The target is deazaflavin-dependent nitroreductase from Actinomycetes.

Target sequence: MIVHQVGAVTAIAASKAGQPELPGWYHNLRAHPDTTIEVGPDRREVHARIATDAERAALWPGFVAIFPAFDLYQRAIGTRPIPIVILEPR

Starting minibinder sequence: EEEILAIIRIYIERIKELLRKIPDDRLARRVLRKLERMNRRALRRLYREAERMINENISYVRILDDPDGLEDRLDAFGDFMFMILSQ

Folding the sequences together gives this model.
Amino acid sequence: MIVHQVGAVTAIAASKAGQPELPGWYHNLRAHPDTTIEVGPDRREVHARIATDAERAALWPGFVAIFPAFDLYQRAIGTRPIPIVILEPR
Amino acid sequence: EEEILAIIRIYIERIKELLRKIPDDRLARRVLRKLERMNRRALRRLYREAERMINENISYVRILDDPDGLEDRLDAFGDFMFMILSQ
Repeated sequence: MIVHQVGAVTAIAASKAGQPELPGWYHNLRAHPDTTIEVGPDRREVHARIATDAERAALWPGFVAIFPAFDLYQRAIGTRPIPIVILEPR
Repeated sequence: EEEILAIIRIYIERIKELLRKIPDDRLARRVLRKLERMNRRALRRLYREAERMINENISYVRILDDPDGLEDRLDAFGDFMFMILSQ
């Protein structure tokens, strides 16, 4: 997943490269939100939660500034918002 | 190697289909034009650059022991290729 970090917030967008389906990892992470992630050489214990609508709105512009493709993905998908998952240290 | 290039062609066609849904967008038209002009050499360069970014980029997160990890990695190639083409 492509990650975006804003301050202390680590976030990932639940998109299958613009396809209408939600990715398998998203469903897996919702079922088992306490997990280990790898970022480069680092392994981190995290708790995953779905961003609220307000948090998504706040995070989305920064995400798109780095990855403009996600605005296009959202437009192609239509009315269903692409979820943002927040990864918190645990 | 030959299988990876075949998979990347599938993702290229999916990106083209996506971009055709939003034809009024300036970025979408720019990326679609680039994709339509790509030869095999350009496609290999795009793949290698995307692979480098996935392997070396701190902006890529992997969930350990995820049963869909391979599918997610392939989708990430799509994301990074799109990012490269958007520049």

All structures and outcomes described here are computed, and none has been measured.

What does S59Q do to a binder loop where the serine rests against target F67 and shares a backbone hydrogen bond with target V3?

The swap is predicted to be harmless but no improvement, so the starting design remains the incumbent, the best design so far. Q59 keeps the bond to V3 and gives up the contact with F67, which suggests that the backbone matters more here than the side chain.

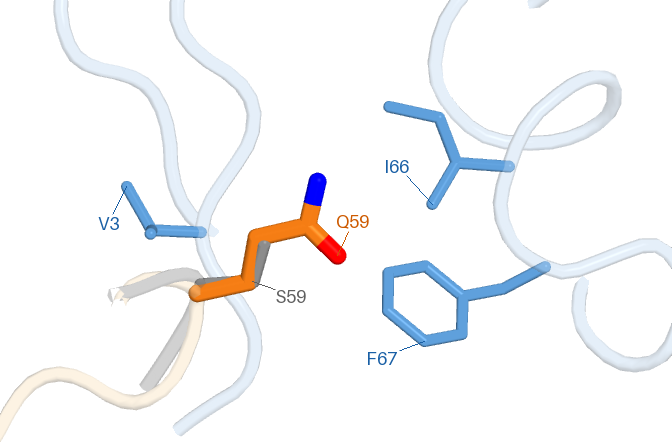
S59Q beside target V3, I66 and F67, with the old side chain in gray, the new one in orange and target residues in blue. Throughout, dashed lines are the polar contacts of just the one model drawn; some don't hold up in repeat predictions, and the text doesn't count them.

How does the binder fare with K21A/V61A? K21, in its first helix, only grazes target A76. V61, on its strand, forms a backbone hydrogen bond with target M1 and nestles among target M1, V3, I37 and V39.

Computed binding goes up sharply, and both swaps enter the incumbent. A21 has no lasting contact, while A61 keeps the backbone bond without the valine's packing. Binder Y60 and E71 gain hydrogen bonds to the backbone of target M1 and G24, respectively, though some packing elsewhere is lost. A smaller residue may let the strand settle better, but this trial alone cannot separate the swaps.

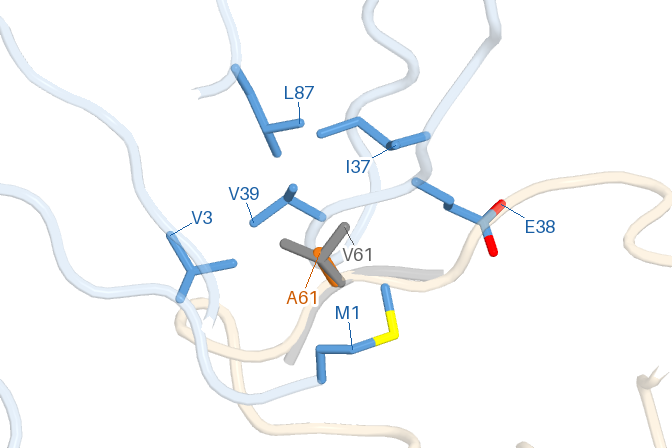
V61A among target M1, V3, I37, E38, V39 and L87.

What follows from D25Y, which puts an aromatic ring where a binder loop makes a salt bridge with target R75?

The variant underperforms the incumbent in silico and is set aside. Y25 hydrogen-bonds to target D71 and lies against D71, L72 and R75, but the salt bridge is gone. The broader contact apparently does not make up for the lost charge pairing.

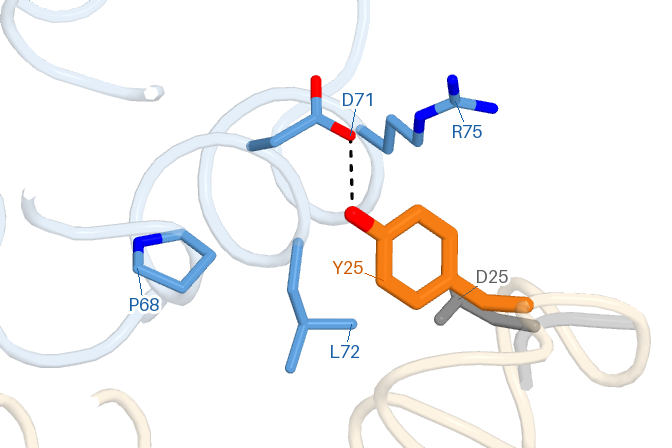
D25Y near target P68, D71, L72 and R75.

What is the effect of R14D/L27G? Binder R14, in the first helix, touches and hydrogen-bonds to target Q19, while L27, in the second, leans on target A69 and L72.

The pair is computed to be unfavorable and is not kept. D14 barely reaches Q19, G27 only brushes L72, and binder A28 loses its contact with L72 too. Both swaps shorten a contacting side chain, one also reverses a charge, and glycine tends to loosen helices, so either could be responsible.

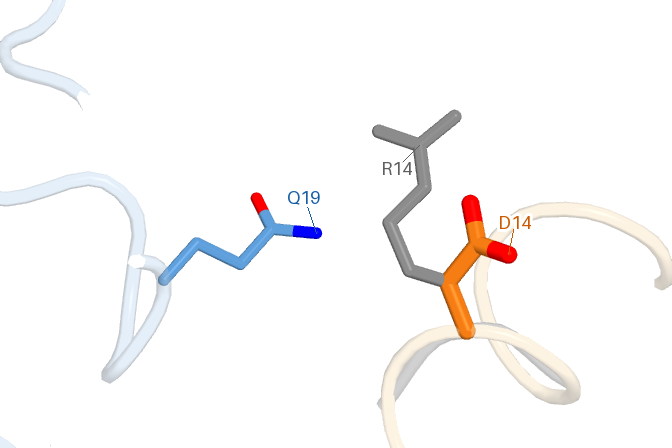
R14D next to target Q19.

Does A21K matter, given that it restores the original lysine where the binder's alanine makes no lasting target contact?

It is predicted to be helpful, and K21 joins the incumbent. The lysine has no steady partner either, although binder Y11 gains a hydrogen bond to target Q19. Any benefit is probably indirect. The incumbent now differs from the start only by V61A, which singles out that swap as the source of the earlier gain.

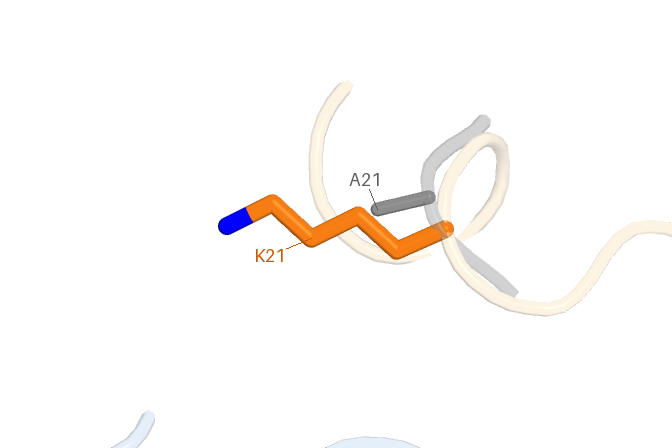
A21K on the binder, with no target residue near enough to draw.

What happens with N57T/F82Y? Binder loop residue N57 skims target G40, and F82, in the fourth helix, sits against target F67, A69, L72 and Y73.

Computed binding goes down steeply, so the incumbent stands. T57 still just skims G40. Y82 keeps A69 and L72 and picks up target P68, but leaves F67 and Y73. The added hydroxyl may displace the ring from this hydrophobic patch, though a cost from N57T cannot be excluded.

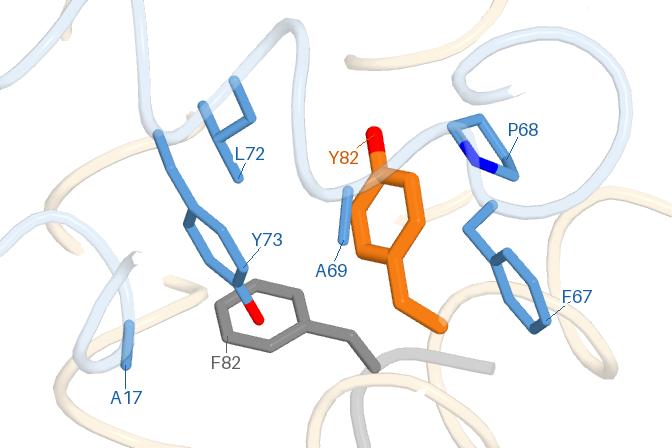
F82Y with target A17, F67, P68, A69, L72 and Y73.

How does I58L/D79F compare? Binder I58 lightly touches target V39 and G40 from a loop. D79, in the fourth helix, contacts target I2 and F67 and hydrogen-bonds to target Y73.

This design underperforms by a wide margin in silico and is dropped. L58 makes no steady contact. F79 meets target I2, A69, F70 and Y73, but cannot supply the hydrogen bond. A small polar group may suit this spot despite its hydrophobic neighbours, although the two swaps are not tested apart.

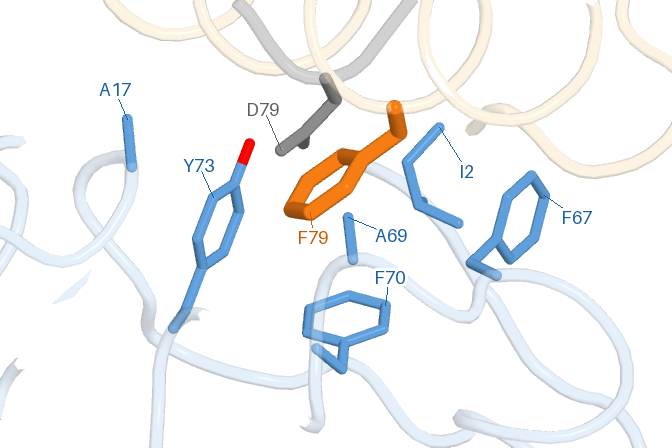
D79F amid target I2, A17, F67, A69, F70 and Y73.

What comes of D66E/M83Y? In a binder loop, D66 rests on target W25 and hydrogen-bonds to target N28, while M83, in the fourth helix, touches target F67.

Together the swaps are predicted to be very harmful, and neither is carried forward. E66 touches N28 but loses both the hydrogen bond and W25, whereas Y83 stays on F67. Glutamate's extra methylene plausibly carries the acid group past its partner, though the bulkier tyrosine could also contribute.

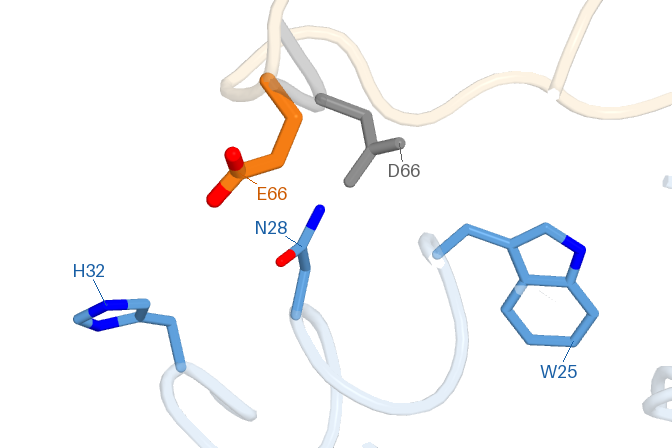
D66E alongside target W25, N28 and H32.

What if two binder leucines change together, as L27Y/L64M? L27 contacts target A69 and L72. L64, just past the strand, forms a backbone hydrogen bond with target T36 and lies across target T36, E38 and R43.

The combination is computed to be strongly unfavorable, and both leucines stay. Y27 keeps L72 but trades A69 for target P68. M64 holds on to T36, backbone bond included, and loses E38 and R43. Either replacement may fit its surface less well than leucine.

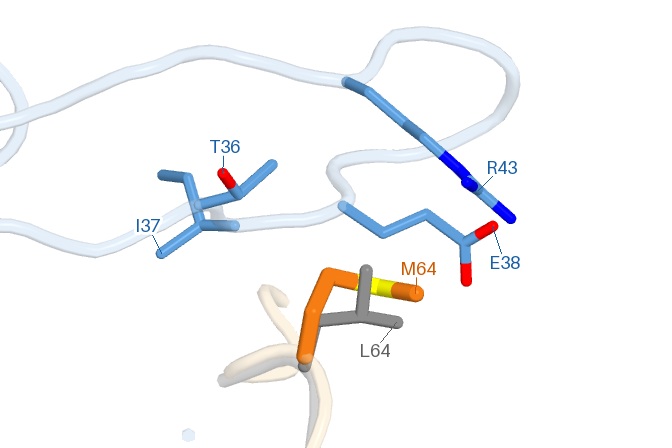
L64M against target T36, I37, E38 and R43.

Where does I15L/Y60H lead? Binder I15, in the first helix, touches target Q19. Loop residue Y60 covers target M1 and I2 and hydrogen-bonds to the backbone of M1.

Computed binding goes far down, leaving the incumbent in place. L15 has no steady target contact, and H60 keeps its interactions with M1 but no longer reaches I2. Lost packing at either position could account for the result.

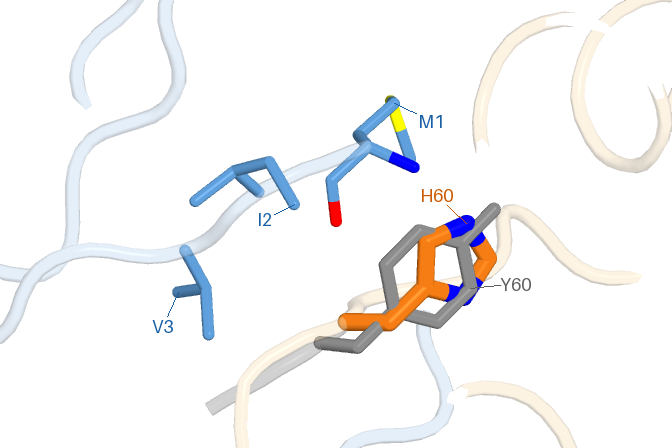
Y60H by target M1, I2 and V3.

What does I15M do on its own, replacing the binder isoleucine that meets target Q19?

The swap is predicted to be very harmful and is discarded. Like leucine, methionine fails to hold the contact. The hydrogen bond from binder Y11 to Q19 and the salt bridge from binder R14 to target E21 also disappear, though they do so after several unrelated swaps as well. Isoleucine's branch close to the backbone may help seat this helix.

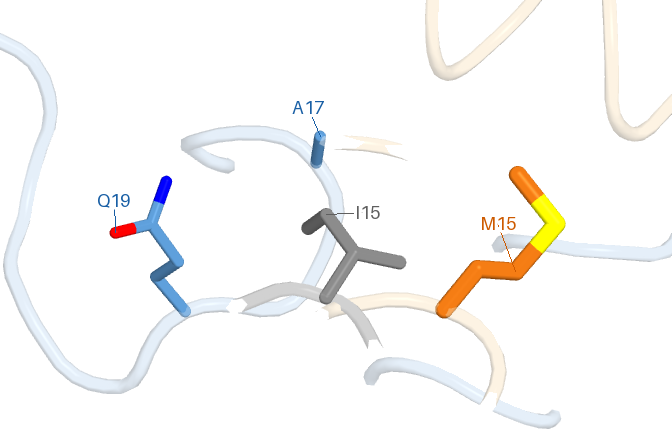
I15M near target A17 and Q19.

How does the binder respond to L64V, a shorter branched side chain where leucine spans target T36, E38 and R43?

In silico it underperforms heavily, so L64 is retained. V64 touches the same residues and keeps the backbone bond to T36, so its own contacts do not explain the drop. Leucine's reach or backbone preferences may matter in subtler ways.

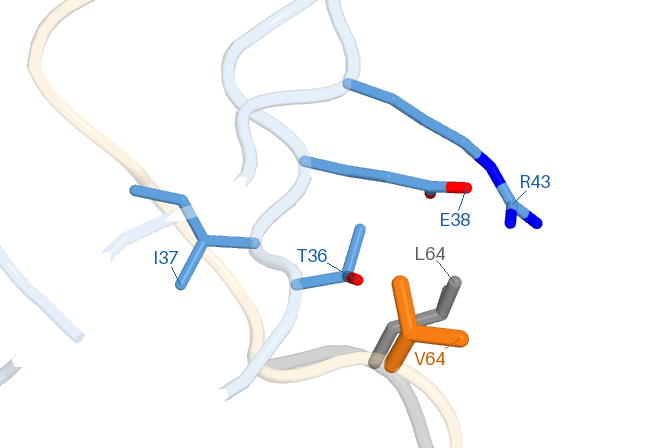
L64V with target T36, I37, E38 and R43.

What about L27F, which offers target A69 and L72 an aromatic ring in place of the binder leucine that touches them?

Computed binding goes down, and the incumbent is unchanged. F27 keeps both partners, but binder L19 loses contact with target L72. The larger ring may disturb how neighbouring side chains gather around L72. A preference for leucine's size would also fit the paired trials with glycine and tyrosine here.

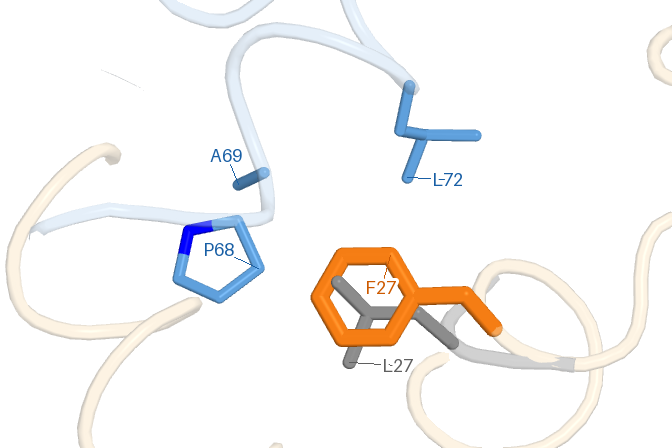
L27F beside target P68, A69 and L72.

What results from D25P/I63M? Binder D25 pairs its charge with target R75, and I63, on the strand, tucks against target M1, W25 and L29.

The pair is computed to be highly unfavorable and is left behind. P25 has no steady contact, while M63 keeps the isoleucine's partners. The missing salt bridge is a plausible cause, as with D25Y, but proline's rigid backbone or methionine's flexibility could add to the cost.

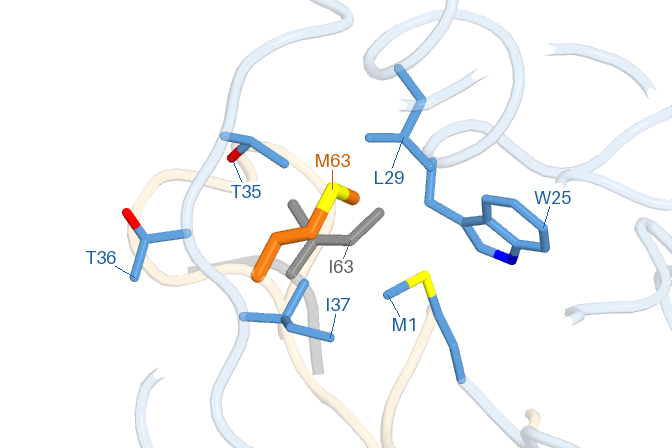
I63M among target M1, W25, L29, T35, T36 and I37.

How does L64N play out, placing a polar amide where the binder's leucine lies over target T36, E38 and R43?

It is predicted to be very harmful and is not adopted. N64 keeps its backbone bond and packing with T36 but loses E38 and R43. Leucine probably suits the nonpolar stems of those charged side chains, and the valine result suggests that shape matters along with hydrophobicity.

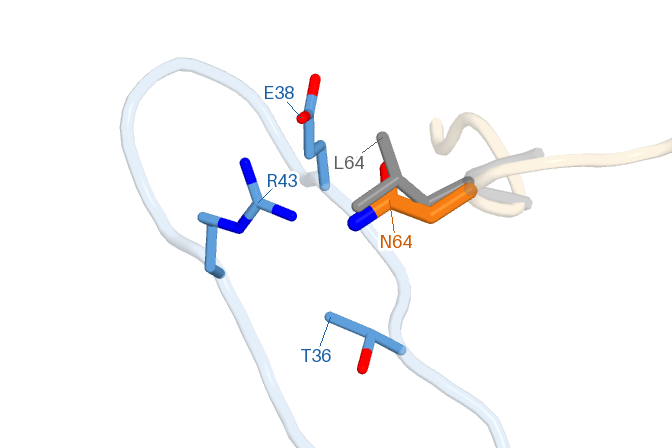
L64N next to target T36, E38 and R43.

What does A28L/D72N bring? Binder A28, in the second helix, touches target L72, and binder D72, in the fourth, touches target W25.

Computed binding goes down a long way, and neither swap is kept. Both new residues retain their partners, yet binder L19, L27 and D79 lose contact with target L72, A69 and I2, respectively. The larger L28 may crowd its neighbours, or the loss of charge at binder position 72 may matter.

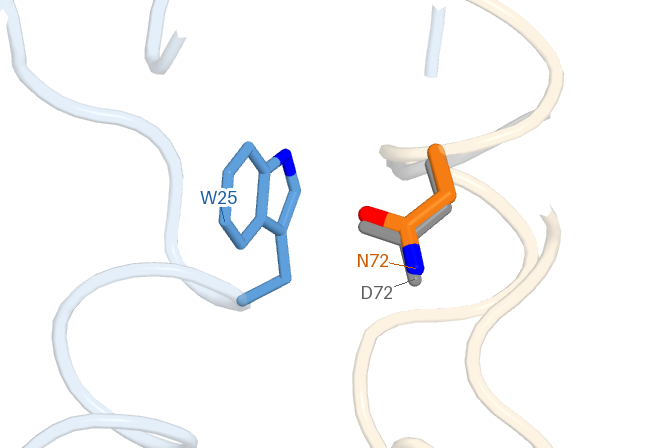
D72N against target W25.

The best design overall is the starting binder with V61A alone, which far outperforms the start in silico and has a confidently predicted interface.

Final sequence: EEEILAIIRIYIERIKELLRKIPDDRLARRVLRKLERMNRRALRRLYREAERMINENISYARILDDPDGLEDRLDAFGDFMFMILSQ

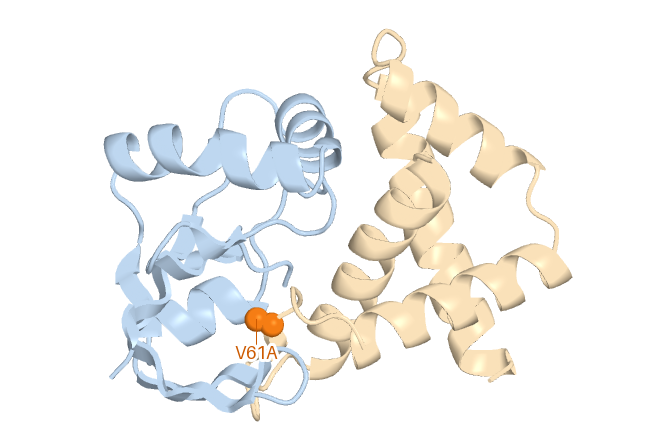
The whole final complex, with the target in pale blue, the binder in pale orange and the V61A side chain as orange spheres.

The predictions favor a binder whose residues 59 to 64 form backbone hydrogen bonds with target M1, V3, T36 and E38. Within that stretch they prefer small alanine to valine at 61, and leucine to valine or asparagine at 64, while 59 accepts serine or glutamine. On the target's hydrophobic patch of F67, A69, L72 and Y73, they favor leucine at binder 27 and, judging from paired swaps, alanine at 28 and phenylalanine at 82. Beside target Q19, they favor isoleucine at binder 15.

The modelled polar links worth preserving are binder D25 with target R75 and, on evidence from paired swaps only, binder R14 with target Q19 and E21, binder D66 with target N28, and binder D79 with target Y73. The predictions argue against trading these links for extra aromatic surface, enlarging the side chains around target L72, or treating similar hydrophobic residues as interchangeable.